Student: The target is L-dopachrome isomerase from Protostomia, and the stretch shown may be one domain of it: MPTLTINTNLPASSIPNDFLKTTANVVAASLGKPLSYVVVHISPGQLMSFGATDEPCAIANLYSIGCLSPKENKKHSAALFEHIEKVLGIKGNRMYINFIDLPATDVGYSGKTFAG
The binder is a nanobody, and this is the starting design: QVQLVESGGGSVQPGESLRLSCQASGRGFSKFDMAWYRQAPGKQRELVARIDWAGATTYGDSAWGRFTISRDNTRNTVYLQMTSLNVEDTAVYYCNGVSGPFDRSSPSKTYWGRGTQVTVSS

Structure prediction before any mutation:
């Protein structure tokens, strides 16, 4: 944990080969979390619209145990929108990122939760 | 503030065993991912073994089958049991700790010990 999920109507062929790695580095750097705990998942080719149009768009969820205060989320939004526009070409007005703070009790790992 | 202090290094002959210990001071040891790295003269520092806060282990190629990492959270200590030592294992061994991924308020922090020398010579 952290986890970034992205759904997009971009075709799979539009996703750069290194997207998962470069995006994981952005997530880790922005949150200050260890890279080895970052998951990035993208689902291309989805049936989606934004503002009732089919132009390139996305919806993303960023899950984290803390480090998602209102002030921090402004930083994460700036970093992620810049990265995604640069590498995928999705304009910032055609994407949402939901920031979802999870208690350590609510995340499973290695047969445990992060609370023990 | 966390400090890591290694012990148990020394000189041994090929084929012998050593057990390294790393004592952590400060709070939150049970939430740290701990590791041993080593650095031989003129070489880059390399991972020997890692044990995360949940007890899962990962071994570097040089340690496979010969070394065992373990931790005791009641004693704030991480261990490296080394067996079948050879001359190529001669290095300074460093304890490493990284605060776990669930620190809610600050970036993860990395801590290094000062190292303990292991010398294997015939």
């Amino acid at each position: 944990m952290p986890t970034l999920t992205i759904n997009t109507n971009l075709p799979a062929s539009s996703i750069p080969n290194d997207f998962l790695k470069t995006t994981a580095n952005v997530v880790a750097a922005s949150l200050g979390k260890p890279l080895s705990y970052v998951v990035v998942h993208i689902s291309p080719g989805q049936l989606m619209s934004f503002g009732a149009t089919d132009e390139p768009c996305a919806i993303a969820n960023l899950y984290s145990i803390g480090c998602l205060s209102p002030k921090e989320n402004k930083k994460h939004s700036a970093a992620l929108f810049e990265h995604i526009e640069k590498v995928l070409g999705i304009k910032g007005n055609r994407m949402y990122i939901n920031f979802i703070d999870l208690p350590a009790t609510d995340v499973g790992y290695s047969g445990k939760t992060f609370a023990g | 503030q966390v400090q890591l202090v290694e012990s148990g290094g020394g000189s041994v002959q090929p084929g012998e065993s050593l057990r390294l210990s790393c004592q952590a001071s400060g709070r939150g040891f049970s939430k740290f991912d701990m590791a041993w790295y080593r650095q031989a003269p003129g070489k880059q520092r390399e991972l020997v073994a890692r044990i995360d806060w949940a007890g899962a282990t990962t071994y570097g190629d040089s340690a496979w089958g010969r070394f065992t990492i373990s931790r005791d959270n009641t004693r704030n200590t991480v261990y490296l049991q080394m067996t079948s030592l050879n001359v190529e294992d001669t290095a300074v061994y460093y304890c490493n700790g990284v605060s776990g991924p669930f620190d809610r308020s600050s970036p993860s922090k990395t801590y290094w010990g000062r190292g303990t020398q292991v010398t294997v010579s015939s």
Where does it sit, and what holds it there?

Tutor: Everything here about structure or binding, each round's outcome included, comes from a structure prediction model, not from a laboratory measurement. Residues are numbered sequentially along each chain. The modelled site is mostly target loops, around G32 to P34, I65 to C67, L102 and Y109 to F114, plus Y37 on a helix and D101 on a strand. From the binder's CDR1, D33 hydrogen-bonds to target Y37. From CDR2, D52 hydrogen-bonds to Y109, while W53 reaches Y37, Y109 and F114. CDR3 does the rest: P101 and F102 make nonpolar contacts, R104 forms a salt bridge with target D101, and S108 pairs with G32, backbone to backbone.

Student: Start near the end of CDR3. P107 lies against target G32. What does P107T do?

Tutor: Predicted affinity hardly moves, so the starting design remains the running best. Proline rests on G32, and threonine keeps only a slight touch there. Since little is lost overall, this contact probably contributes little.

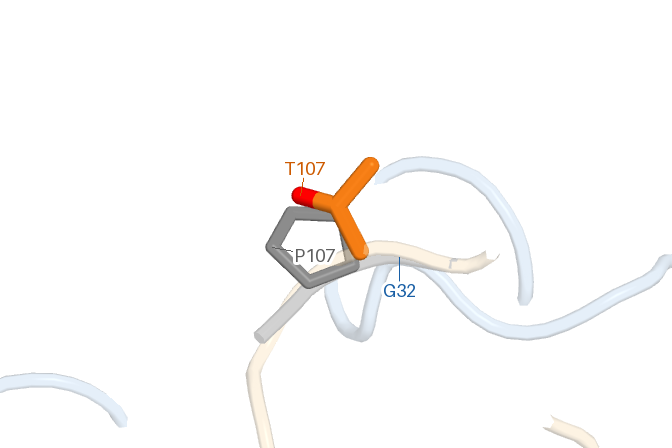
P107T on the binder near target G32, with the old side chain in gray, the new one in orange and the target in blue. The close-ups each come from a single predicted structure, whose polar contacts are dashed; the description keeps to bonds found in a majority of the models.

Student: Next is A56P, at the far end of CDR2, where alanine is close to target S110.

Tutor: It is predicted to bind about as well as before, and A56 stays. Alanine has only a marginal contact with S110, and so does proline. Both are small and nonpolar, which may be why the exchange is neutral.

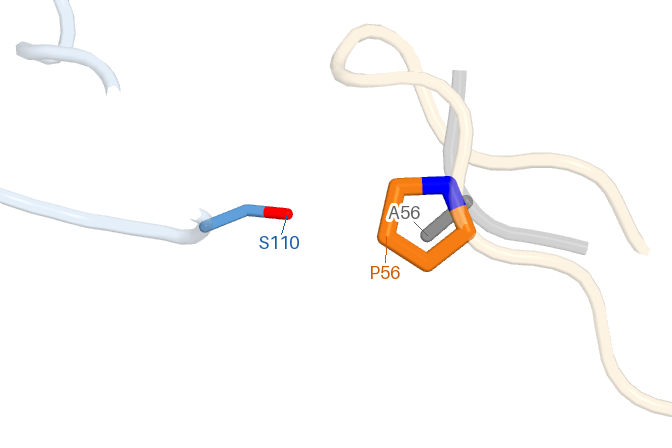
A56P on the binder, beside target S110.

Student: P101 seems more central: its backbone hydrogen-bonds to target K33, and its ring lies against Y37 and F114. What about P101W?

Tutor: Again the prediction is level with the running best, and proline is kept. Tryptophan holds the K33 bond and both aromatic neighbors, and adds P34. Elsewhere, though, D103 loses its backbone hydrogen bond to K33, and R104 loses its contact with I65. The larger side chain's gain may be offset by those losses.

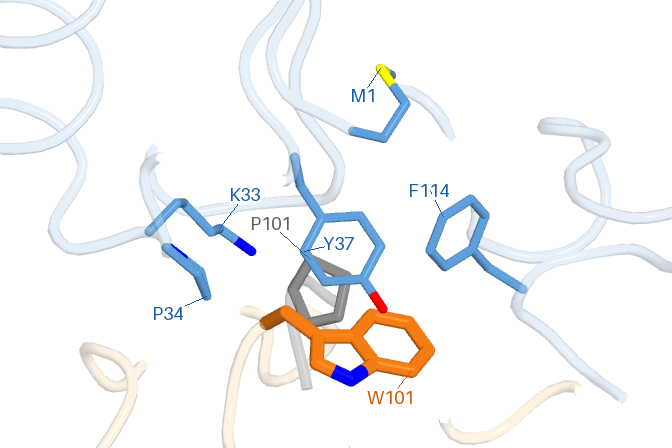
P101W on the binder, with target residues M1, K33, P34, Y37 and F114.

Student: Beside it, F102 sits against target I65 and F114. Does F102I, still nonpolar but no longer aromatic, change anything?

Tutor: It makes a poorer predicted binder, so F102 stays. The model can't place the isoleucine with confidence, so its new contacts can't be read. A plausible reason is the loss of a broad aromatic ring that suits I65 and F114.

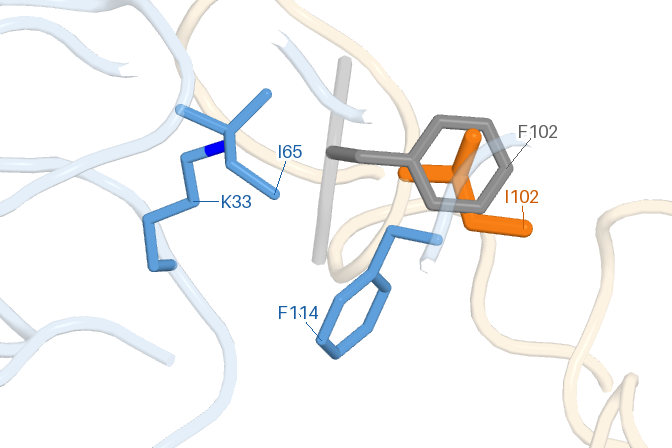
F102I on the binder, with target residues K33, I65 and F114.

Student: Now CDR1. D33 hydrogen-bonds to target Y37 and lies against it. How does D33F fare?

Tutor: Predicted affinity falls steeply, and D33 is retained. The variant's placement is too uncertain to give contacts. Still, phenylalanine's side chain can't hydrogen-bond, so the link that aspartate makes to Y37 is presumably gone.

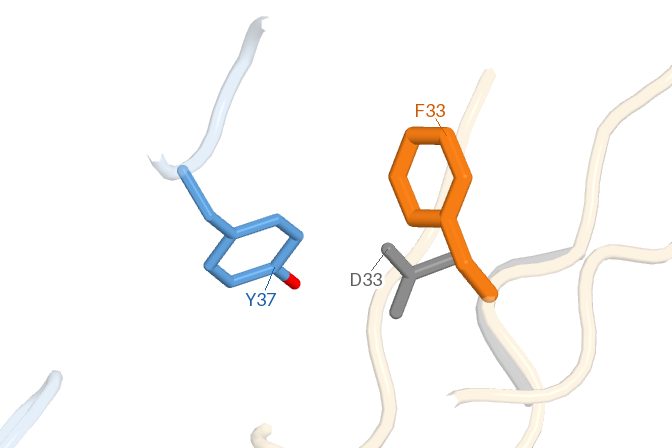
D33F on the binder, laid onto the earlier design's pose, near target Y37.

Student: In CDR2, G55 has no steady contact with the target. What happens with G55D?

Tutor: This is a better predicted binder, and G55D is carried forward into the running best. The aspartate comes just within reach of target K112, while R104 gives up its contact with I65. Attraction between the negative aspartate and the positive lysine may help, though the contact is slight and the explanation therefore tentative.

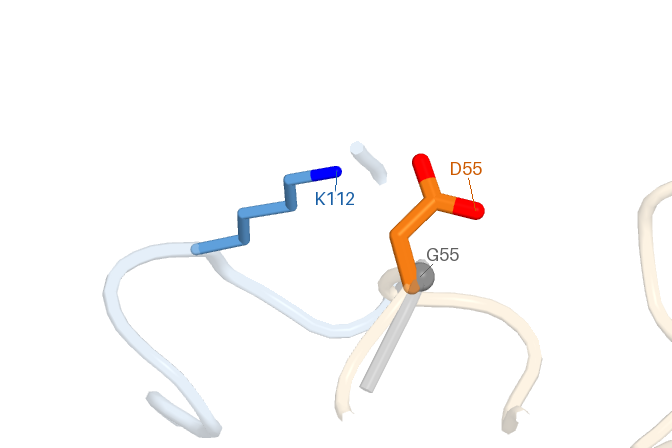
G55D on the binder, near target K112.

Student: R104 does several things at once. In the running best it forms a salt bridge with target D101, its side chain hydrogen-bonds to the backbone of L102, it lies on G66, and its backbone pairs with C67. Does R104K, with the same charge, do as well?

Tutor: No, predicted affinity drops sharply, and arginine remains. Lysine keeps the G66 contact and the C67 pairing but loses both the salt bridge and the bond to L102. Positive charge alone doesn't appear to be enough; arginine's larger, multi-pronged polar group probably matters.

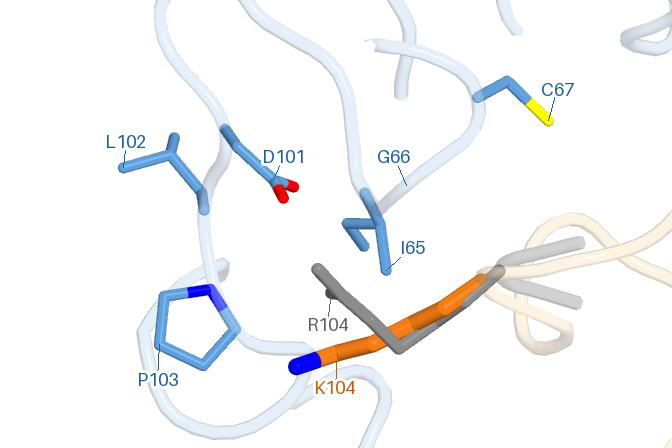
R104K on the binder, with target residues I65, G66, C67, D101, L102 and P103.

Student: S99, early in CDR3, only grazes target P34. What about S99D?

Tutor: The model rates it a poorer binder, and serine is kept. The aspartate has no steady contact with the target, but the serine had little to lose. The contacts don't really account for the drop.

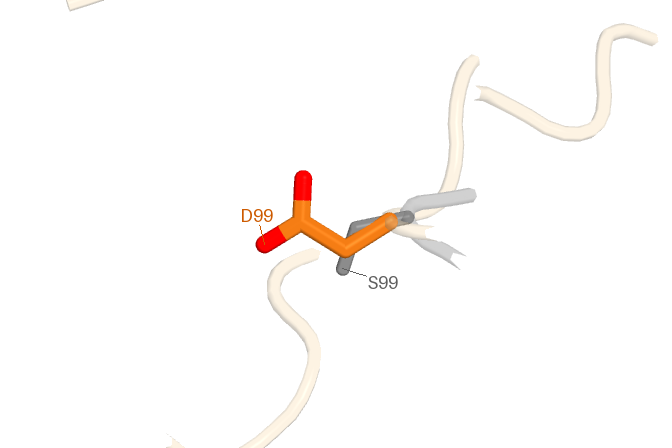
S99D on the binder, with no target residue close enough to be drawn.

Student: Back to position 101, still proline in the running best. What does P101I do?

Tutor: Predicted affinity rises, and P101I joins G55D in the running best. Isoleucine keeps the backbone hydrogen bond to K33 and the contact with Y37, gains P34 and lets go of F114. A mid-sized, flexible nonpolar side chain may simply suit this spot, since the number of neighbors doesn't grow.

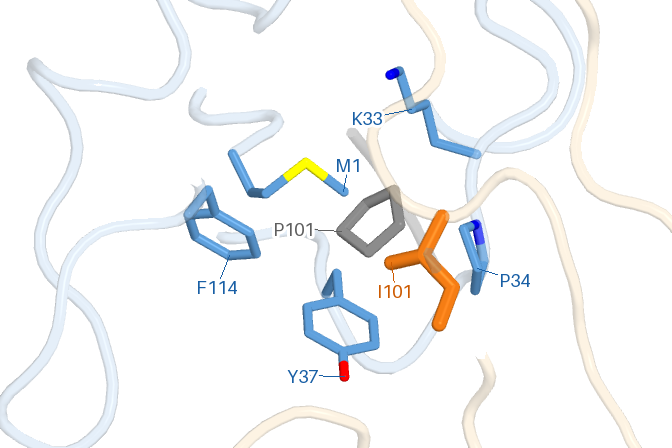
P101I on the binder, with target residues M1, K33, P34, Y37 and F114.

Student: Try R104H, then. Histidine can still hydrogen-bond to target D101.

Tutor: In the model it does, yet the result is a far poorer predicted binder, and arginine stays. G66 and the C67 pairing are also kept. What goes is the salt bridge, which becomes an ordinary hydrogen bond, and the link to L102. Histidine is shorter and usually uncharged, so it is likely a weak stand-in.

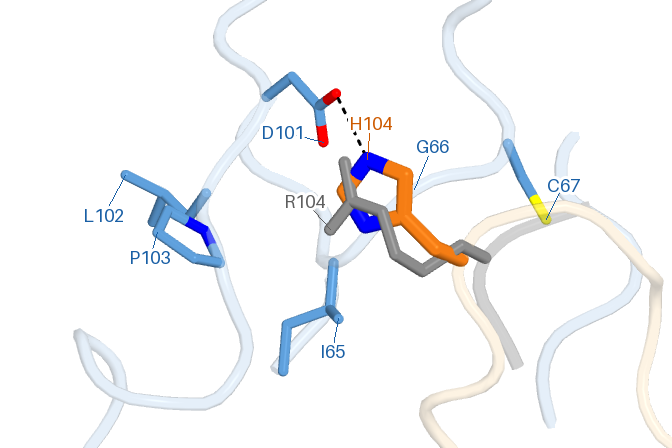
R104H on the binder, with target residues I65, G66, C67, D101, L102 and P103.

Student: P107 again, this time with a smaller polar residue: P107S?

Tutor: There is no real change in predicted affinity, and proline is left in place. Serine still rests on target G32. W53 loses its hydrogen bond to Y37 in this model, without a visible penalty. With threonine also neutral, position 107 looks tolerant.

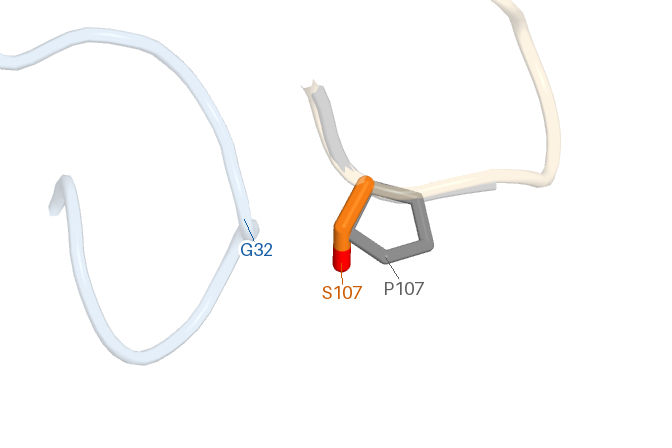
P107S on the binder, near target G32.

Student: And R104E, which reverses the charge facing target D101?

Tutor: Predicted affinity collapses relative to the running best, so arginine is kept. Glutamate retains G66 and the C67 pairing but loses the salt bridge and the L102 bond. Two negative charges would be expected to repel. W53 picks up a contact with K112 and I101 loses P34, but neither shift rescues the design.

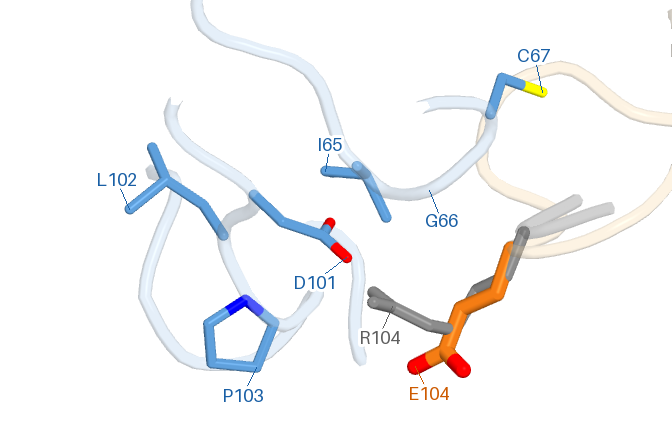
R104E on the binder, with target residues I65, G66, C67, D101, L102 and P103.

Student: S108 lies against target P34 and pairs with G32 through its backbone. In the running best, its side chain also hydrogen-bonds to the backbone of G32. What does S108V do?

Tutor: It is a much poorer predicted binder, and serine stays. Valine keeps the backbone pairing and the P34 contact; only the side chain's hydrogen bond disappears. Valine has no polar group to replace it, which is the likeliest reason for the fall.

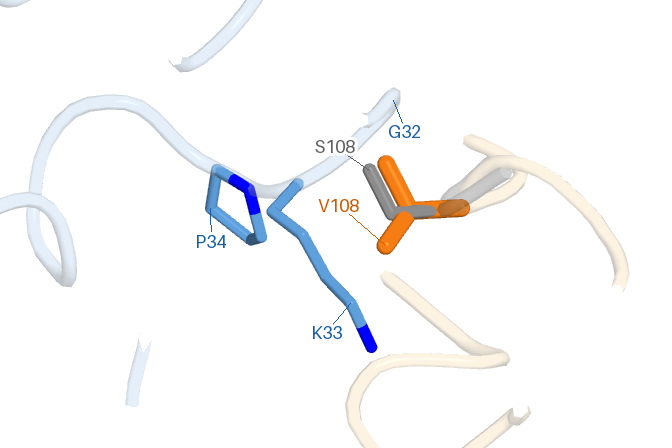
S108V on the binder, with target residues G32, K33 and P34.

Student: One more at 104: R104S, small and polar.

Tutor: Predicted affinity again falls a long way, and arginine holds its place. Serine makes only faint contact with I65, G66 and C67. Even the backbone pairing with C67 is missing, along with the links to D101 and L102. It is probably too short to reach them.

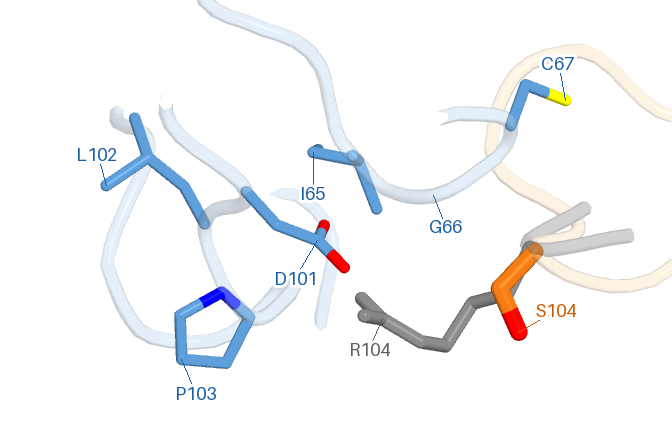
R104S on the binder, with target residues I65, G66, C67, D101, L102 and P103.

Student: Position 101 now holds isoleucine. How does I101W compare?

Tutor: It is far worse by prediction, and I101 stays. That is puzzling from the contacts: tryptophan keeps K33, P34 and Y37 and adds F114, while W53 gains K112. Its bulk may strain the fit, but the listed contacts don't show that.

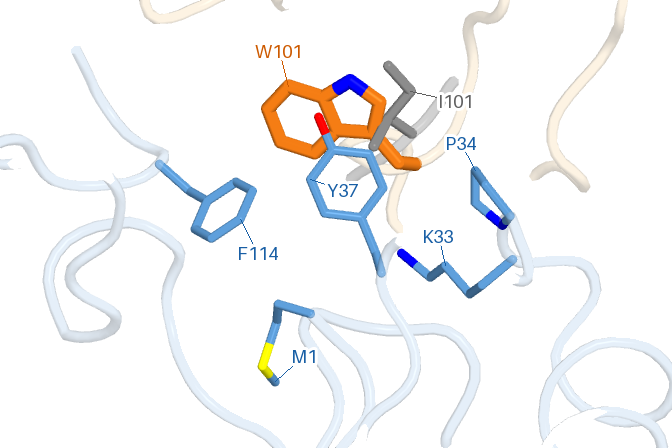
I101W on the binder, with target residues M1, K33, P34, Y37 and F114.

Student: And D33N, which is nearly the same size as aspartate but has no charge?

Tutor: Predicted affinity falls heavily, and aspartate is kept. Asparagine can't be placed confidently, so its contacts are unknown. Because it could still hydrogen-bond, the negative charge itself may matter beside target Y37.

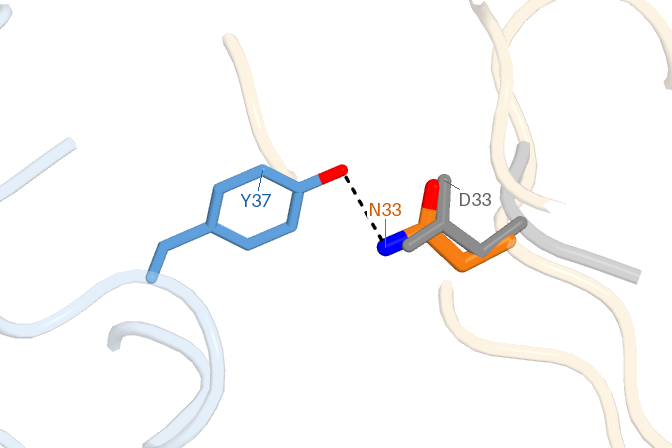
D33N on the binder, near target Y37.

Student: So which design ends up as the overall best?

Tutor: The one carrying G55D/P101I, a far better predicted binder than the starting design, with a predicted interface of moderate confidence: QVQLVESGGGSVQPGESLRLSCQASGRGFSKFDMAWYRQAPGKQRELVARIDWADATTYGDSAWGRFTISRDNTRNTVYLQMTSLNVEDTAVYYCNGVSGIFDRSSPSKTYWGRGTQVTVSS

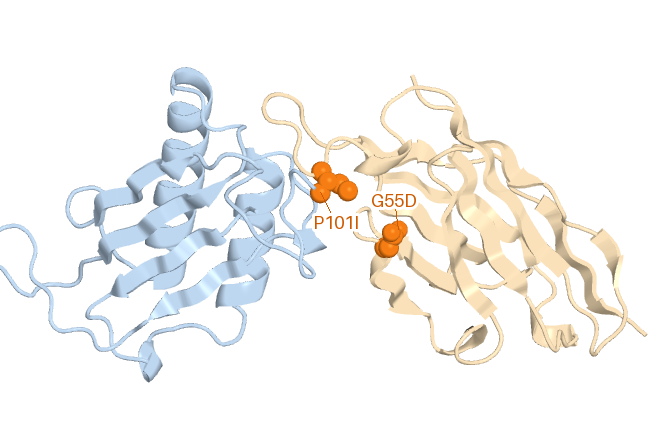
The whole final complex, with the target in pale blue, the binder in pale orange and the side chains that differ from the start as orange spheres.

Student: What does this target want from a binder, then?

Tutor: The predictions favor keeping arginine at 104, where it meets D101 and the backbone of L102; lysine, histidine, glutamate and serine all fare far worse. They favor aspartate at 33 facing Y37, and neither an aromatic nor a neutral look-alike replaces it. At 108 they favor a small side chain that can hydrogen-bond to the backbone of G32, so valine is best avoided. At 102 an aromatic ring looks preferable to isoleucine against I65 and F114.

At 101, beside P34 and Y37, isoleucine is favored over proline. Tryptophan is neutral in the starting design but harmful in the later one, so bulk there is a risk. At 55, aspartate is favored over glycine, perhaps because K112 is nearby. Aspartate at 99 is better avoided, though the reason is unclear. Positions 56 and 107 tolerate the few changes tried, so they offer room to vary but little sign of gain. The broader lesson is that preserving a few specific polar links matters more, by prediction, than adding contacts.